Engineer: A cysteine lies on the helical surface of our target, a GNAT family acetyltransferase from Desulfoluna. The target sequence is MSKVGFDTGGEELLGRVGPLWEKLKTHHAAHSVHFSEFLAGRTFVDRTADILCHGGEVRVDLAVRSGRDVGYCVCTISPSGTGEVDSLYVEEDFRGCGLGEALARRGLAWMDEKKVTRRSLSVVYGNDAALAFYRRLGFYPRNIQLDQLPASA

Our first template, a 68-residue minibinder, is MSEKEEFEKELESAIERMRNDPDISQSEKGRKMIKLLEKKLKASKNGEKFSAEYIEILRQLMAKALSQ

Predicted structure:
């Protein structure tokens, strides 16, 4: 099996994240009982606008095998100094071999270099596998955000 | 005109159009988009190169902001 490498950079790598982010979105929509259509309707252009207009720093790590992007992690540091794991995705054929953890730890190490002490992320409700994954990295639920469904017309 | 110069003109035009539209320029979201595009224009003029994929994202952002 070819060795997996990593490409690291900032916002300039977001153009390579898009195709993988769309697969993550589809996965998130499949896990949501009440917000599936809202999640499926989001676009990477909208997500990129949020990331780029946040005013902070962006870190992107891409996992590459044989010239193909097979996973990524996007992390941010807000102007107030809070670090966030924005999103993480690994292609199905590359799961279960520690690649997701390697990507996440690269982003967390970047936060260490930046001396970020407050770190957070969000997990789509019902995604127990992601919750278990981030628990191994020291992330625990503190609050649950509840959104009201739109009223019927 | 080079591809780089064409993209820089696209940025300049989008920024001017956004500044001249009060619904964009007076909103927090619009001000942040203008600031982003100004930063990218400056980076391009200072020699930073953008991938074709990233340029397409910026074009899509400009188009979405101006279609509001």
């Amino acid at each position: 099996m070819s060795k997996v490498g990593f490409d690291t950079g900032g916002e300039e790598l977001l153009g390579r994240v898009g195709p993988l982010w769309e697969k993550l979105k589809t996965h998130h929509a499949a896990h949501s009982v009440h917000f599936s259509e809202f999640l499926a309707g989001r676009t990477f252009v909208d997500r990129t606008a949020d990331i780029l207009c946040h005013g902070g720093e962006v870190r992107v790590d891409l996992a590459v095998r044989s010239g193909r992007d097979v996973g990524y992690c996007v992390c941010t540091i807000s102007p107030s100094g809070t670090g966030e794991v924005d999103s993480l995705y690994v292609e199905e054929d590359f799961r279960g071999c520690g690649l997701g953890e390697a990507l996440a730890r690269r982003g967390l190490a970047w936060m260490d270099e930046k001396k970020v002490t407050r770190r957070s992320l969000s997990v789509v409700y019902g995604n127990d596998a992601a919750l278990a994954f981030y628990r191994r990295l020291g992330f625990y639920p503190r609050n649950i955000q509840l959104d009201q469904l739109p009223a019927s017309a | 005109m080079s591809e780089k110069e064409e993209f820089e003109k696209e940025l300049e035009s989008a920024i001017e159009r956004m500044r001249n539209d009060p619904d964009i320029s007076q909103s927090e979201k619009g001000r942040k988009m203008i600031k982003l595009l100004e930063k990218k224009l400056k980076a391009s003029k200072n020699g930073e190169k953008f991938s074709a994929e990233y340029i397409e994202i910026l074009r899509q952002l400009m188009a979405k902001a101006l279609s509001q």

Analyst: All structures and outcomes here are computed, not measured. Each step makes replacements in the template, meaning the best binder so far.

Engineer: Compare the isoleucine 57 to glutamine variant with the template: which binds more tightly?

Analyst: The template, by prediction. On binder helix 4, Ile57 rests against target Leu14, Gly15, Phe44 and Thr48. Glutamine cannot be placed reliably; its polar amide probably suits this largely nonpolar patch poorly.

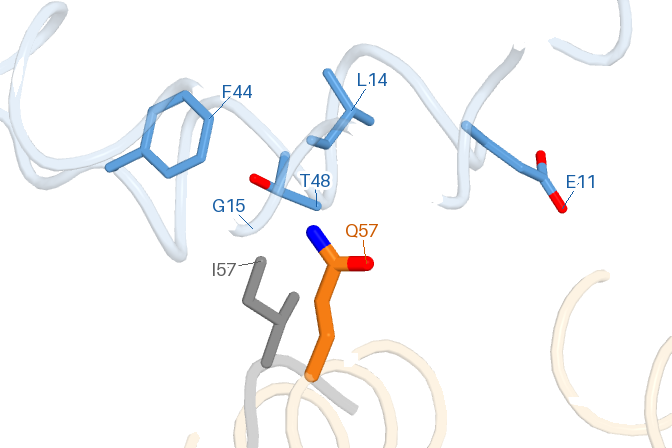
Isoleucine 57 (gray) to glutamine (orange), with target Leu14, Gly15, Phe44 and Thr48 (blue). In every panel, a dashed line is a polar contact in that particular model; the description keeps to bonds found in a majority of the models.

Engineer: How's binding affected by leucine 61 to arginine?

Analyst: Very negatively, the prediction says. One turn along, Leu61 covers target Val45 and Ala49. Arginine's position is uncertain, and those small nonpolar residues offer its charge no partner.

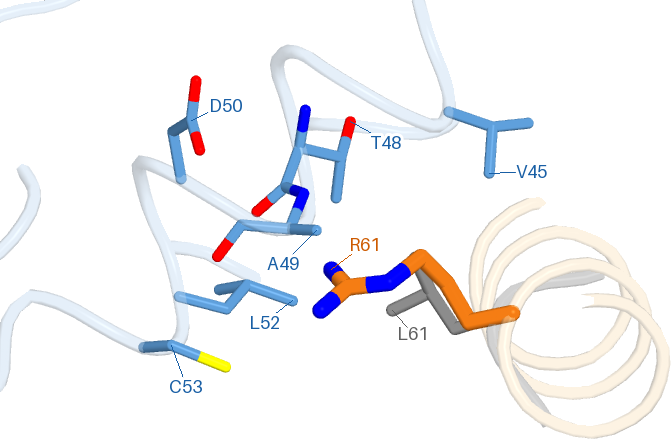
Leucine 61 to arginine, overlaid on the earlier pose, near target Val45 and Ala49.

Engineer: Say what lysine 40 to glutamate plus leucine 61 to glutamate does to the interaction.

Analyst: It is predicted to loosen it greatly. Lys40, on binder helix 3, forms a salt bridge with target Glu11. Neither glutamate is placed confidently; charge repulsion and lost hydrophobic contact could both contribute.

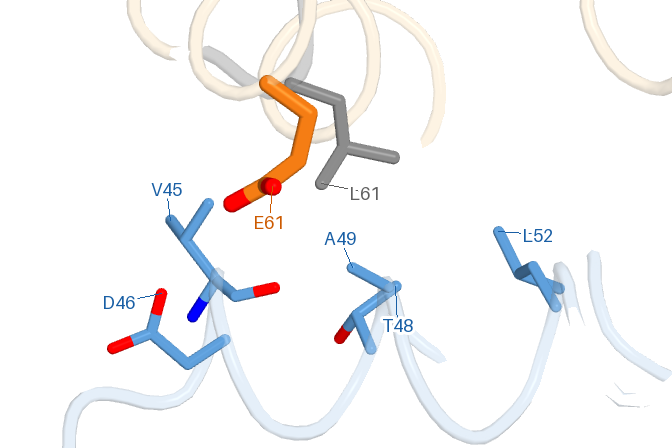
Leucine 61 to glutamate, overlaid on the earlier pose, near target Val45 and Ala49.

Engineer: Is the variant with isoleucine 57 to leucine and leucine 61 to isoleucine worse at binding?

Analyst: No, it is predicted to be far better, and becomes the template. Leu57 keeps the same neighbours, while Ile61 holds target Ala49 and trades Val45 for Thr48. Different branching may improve the fit, though neither replacement can be credited alone.

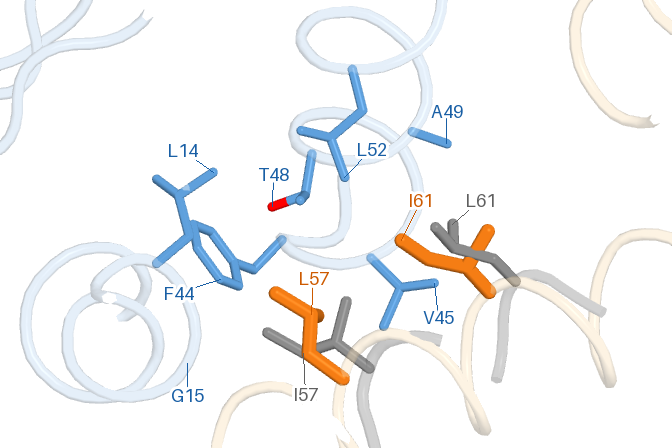
Isoleucine 57 to leucine and leucine 61 to isoleucine, near target Phe44, Thr48 and Ala49.

Engineer: Take tyrosine 54 to histidine with isoleucine 61 to methionine: does variant or template bind more tightly?

Analyst: The template, by a wide computed margin. His54 still touches target Glu11 and Glu12 but lacks tyrosine's hydrogen bond to Glu11. Met61 leaves target Thr48 for Val45 and Leu52, keeping Ala49. The smaller ring or more flexible chain might be responsible.

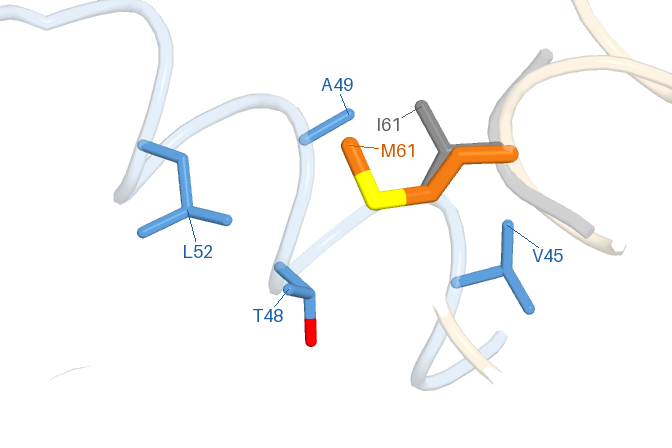
Isoleucine 61 to methionine, near target Val45, Ala49 and Leu52.

Engineer: How's binding affected by tyrosine 54 to serine with isoleucine 61 to threonine?

Analyst: Predicted binding falls sharply. Neither new residue has a dependable position. Both are smaller and polar, so probably cover less of the target around Glu12 and Ala49.

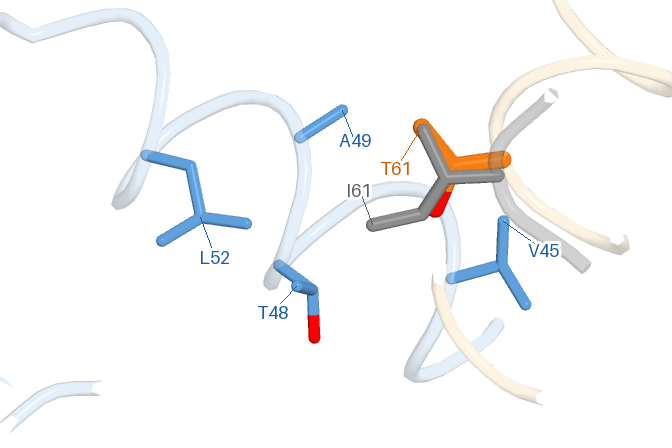
Isoleucine 61 to threonine, near target Thr48 and Ala49.

Engineer: Say what leucine 57 to threonine does.

Analyst: It loosens the modelled interaction. Threonine retains target Thr48 but loses Leu14, Gly15 and Phe44, apparently too short to span the patch.

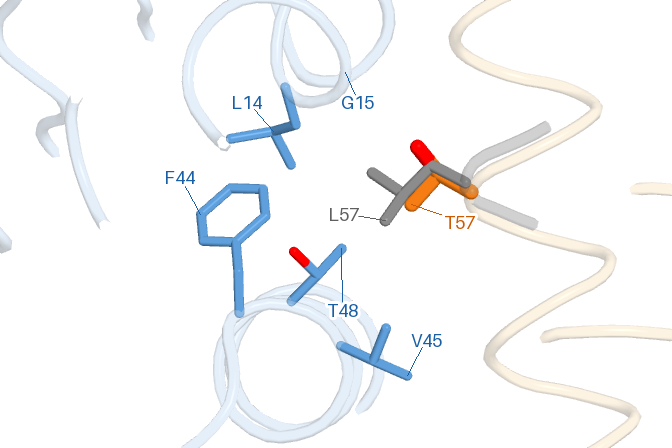
Leucine 57 to threonine, near target Leu14, Phe44 and Thr48.

Engineer: Is the leucine 57 to phenylalanine variant worse at binding?

Analyst: Yes, far worse in the prediction. The ring keeps leucine's partners and adds target Leu52. Binder Lys29 gains a salt bridge to target Asp50 and binder Lys64 reaches target Val45, but binder Ile61 loses target Thr48. The extra bulk may disturb how the helix sits.

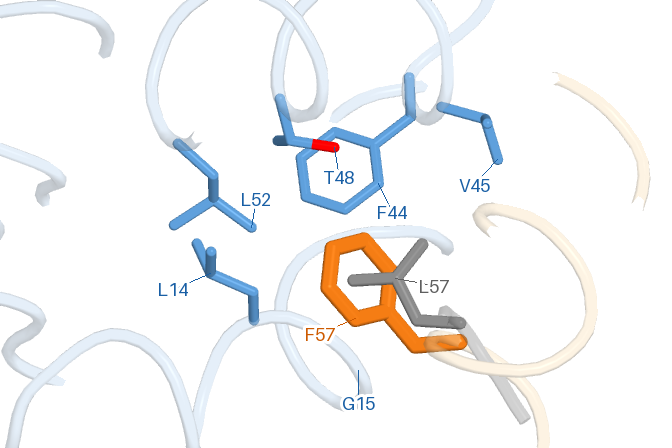
Leucine 57 to phenylalanine, near target Phe44, Thr48 and Leu52.

Engineer: Compare lysine 45 to arginine plus lysine 64 to serine with the template: which binds more tightly?

Analyst: The variant is predicted to, and becomes the template. Binder position 45 has no lasting target contact either way. Lys64 has a salt bridge to target Asp46 and a hydrogen bond to target Thr43; Ser64 only hydrogen-bonds to Asp46. These contacts don't explain the gain.

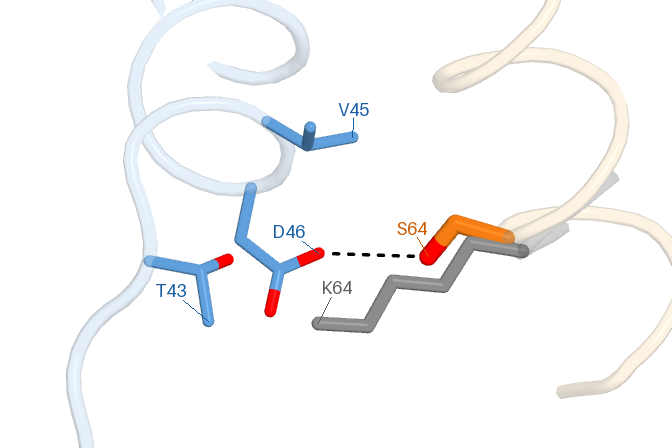
Lysine 64 to serine, near target Thr43 and Asp46.

Engineer: How's binding affected by tyrosine 54 to phenylalanine?

Analyst: It isn't, really, as computed, so the template stays. The ring still lies against target Glu11 and Glu12, losing the hydrogen bond but reaching target Leu52. The hydroxyl seems dispensable, or the new contact compensates.

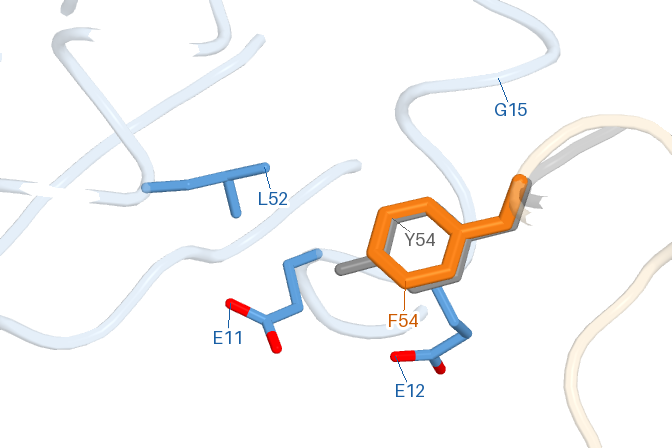
Tyrosine 54 to phenylalanine, near target Glu11, Glu12 and Leu52.

Engineer: Say what leucine 57 to serine with serine 64 to aspartate does.

Analyst: It greatly weakens the predicted interaction. Ser57 merely grazes target Gly15. Asp64 touches target Val45 but puts a negative charge beside target Asp46, serine's hydrogen-bond partner. Lost packing and repulsion may both matter.

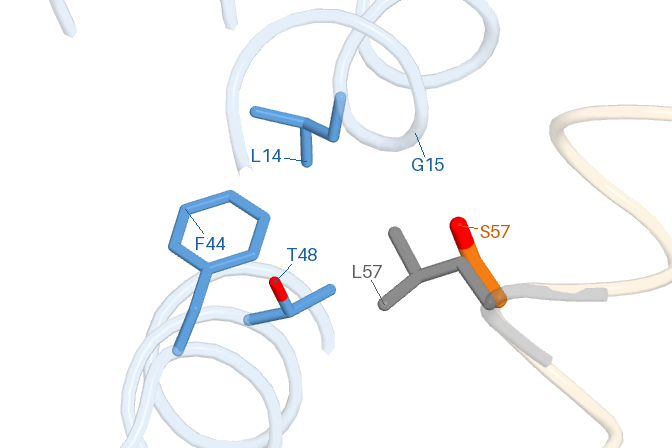
Leucine 57 to serine, near target Gly15 and Phe44.

Engineer: Is binding worse with lysine 29 to methionine and leucine 58 to glutamate?

Analyst: Yes, it is expected to be much worse. In the template, Lys29 only brushes target Asp50, as Leu58 does target Leu52. Neither replacement is located with confidence. Partly burying a charge at 58 could be costly, but this step cannot separate the two.

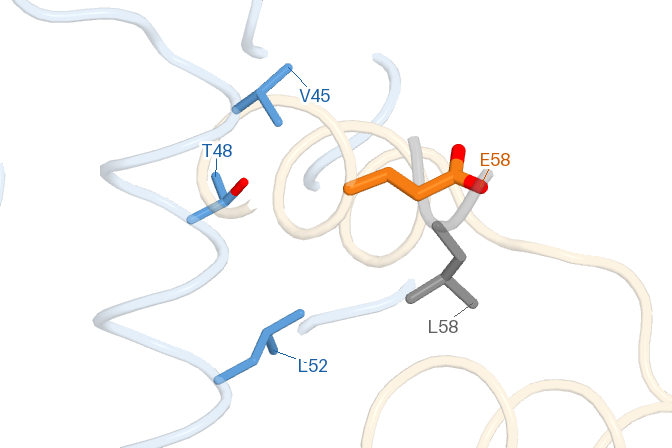
Leucine 58 to glutamate, overlaid on the earlier pose, near target Leu52.

Engineer: Which binds more tightly, the leucine 36 to tyrosine variant or the template?

Analyst: The prediction favors the template. From binder helix 3, Leu36 meets target Leu52 and Cys53. Tyrosine keeps Leu52 and hydrogen-bonds to target Glu11, and binder Met33 gains target Ala49. However, binder positions 32 and 36 both lose the cysteine, which may outweigh those gains.

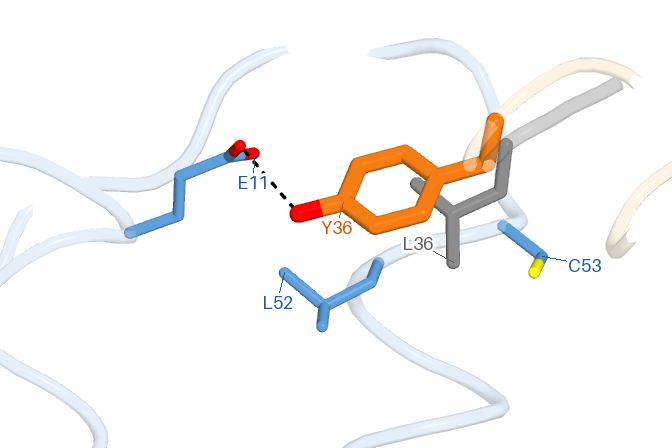
Leucine 36 to tyrosine, near target Glu11, Leu52 and Cys53.

Engineer: How's binding affected by serine 51 to proline?

Analyst: Positively, by prediction, making this the template. In the binder's loop, serine hardly reaches target Glu12, whereas proline settles against it. Its ring may also stiffen the loop.

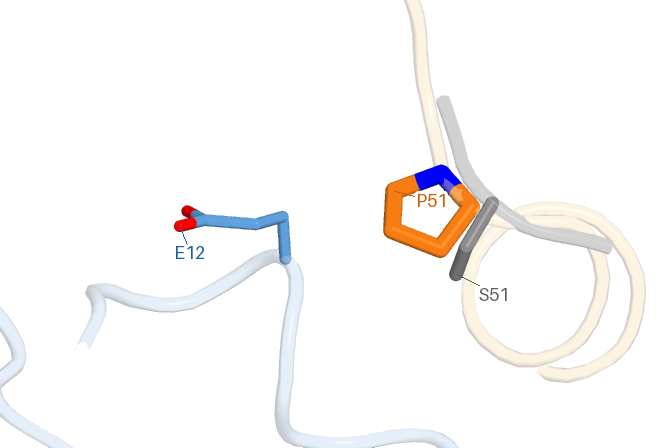
Serine 51 to proline, near target Glu12.

Engineer: Say what proline 51 to tyrosine does.

Analyst: It loosens the computed interaction. Tyrosine keeps target Glu12 and adds Leu13, so contacts alone don't account for this. Proline's rigidity may matter more than reach.

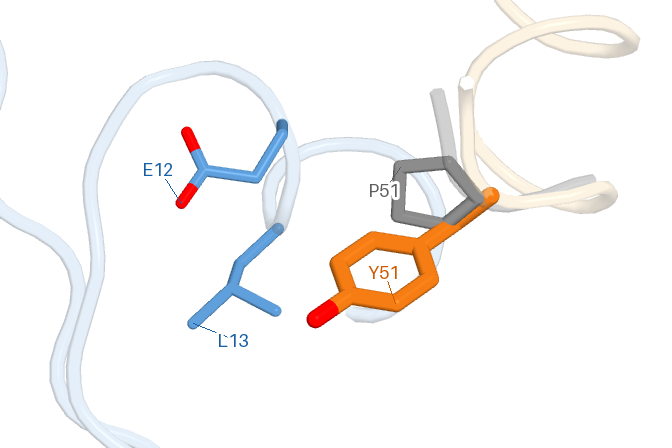
Proline 51 to tyrosine, near target Glu12 and Leu13.

Engineer: Is binding worse with glutamine 60 to tyrosine and isoleucine 61 to valine?

Analyst: Yes, as modelled. Tyr60, like glutamine, leans on target Val45. Val61 touches target Thr48 and Ala49, where this template's isoleucine meets only Ala49. Binder Leu36 loses target Cys53, suggesting a shift that either replacement could cause.

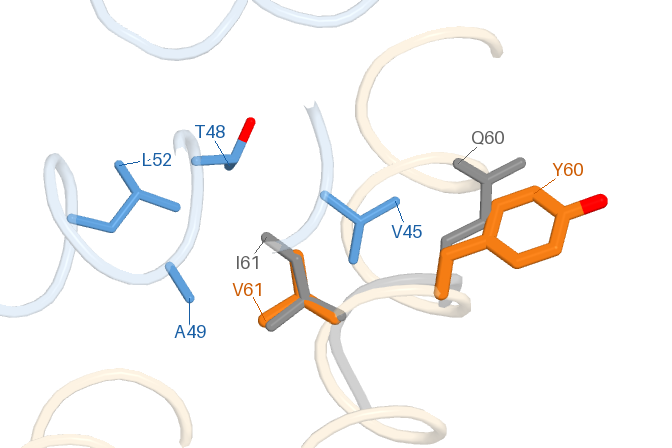
Glutamine 60 to tyrosine and isoleucine 61 to valine, near target Val45 and Ala49.

Engineer: Compare leucine 58 to lysine with the template: which binds more tightly?

Analyst: The template is predicted to, by far. Leucine's light contact with target Leu52 gives way to an uncertain placement. With the glutamate variant, this suggests position 58 tolerates charge poorly, perhaps because leucine supports the binder's own fold.

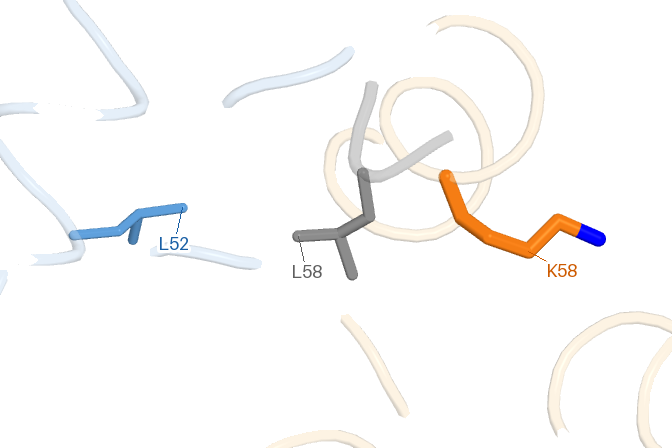
Leucine 58 to lysine, overlaid on the earlier pose, near target Leu52.

Engineer: How's binding affected by lysine 32 to isoleucine with lysine 40 to asparagine?

Analyst: Very negatively, in the prediction. Ile32 preserves the contact with target Cys53, but Asn40 drops the salt bridge to target Glu11, and binder Tyr54 loses its hydrogen bond there. Binder Lys39 pairs with Glu11 instead, apparently without making up the loss. Neither replacement is isolated.

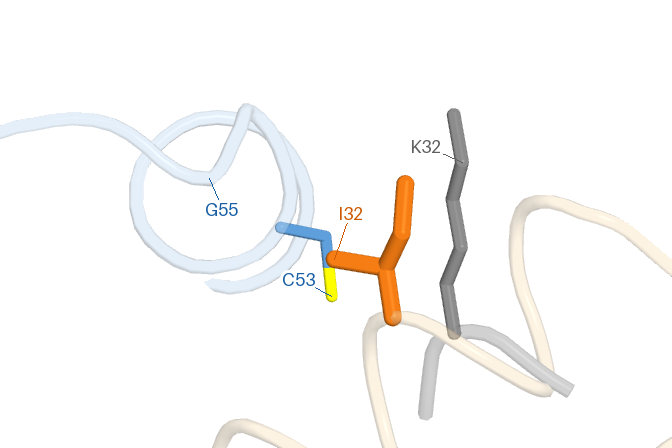
Lysine 32 to isoleucine, near target Cys53 and Gly55.

Engineer: Which design is best overall?

Analyst: The template carrying Arg45, Pro51, Leu57, Ile61 and Ser64, predicted to bind far better than the start: MSEKEEFEKELESAIERMRNDPDISQSEKGRKMIKLLEKKLKASRNGEKFPAEYIELLRQIMASALSQ

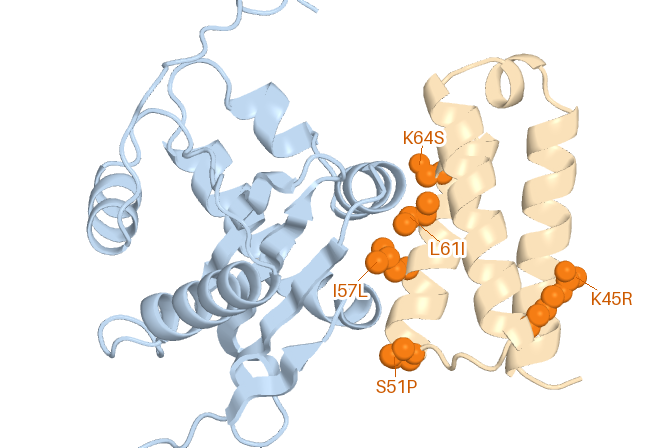
The final complex, target pale blue and binder pale orange, with side chains that differ from the start as orange spheres.

Engineer: What does this target want from a binder?

Analyst: The predictions favor medium-sized aliphatic side chains on binder helix 4: Leu57 over target Leu14, Gly15, Phe44 and Thr48, Ile61 on target Ala49, and Leu58 alongside. Around them, they favor Leu36 against target Leu52 and Cys53, Lys40 paired with target Glu11, tyrosine or phenylalanine at 54, and Pro51 beside target Glu12. They disfavor polar residues or phenylalanine at 57, charges at 58 or 61, and tyrosine at 36 or 51. Removing Lys40 or placing an acid near target Asp46 also looks risky, though that evidence comes only from paired replacements.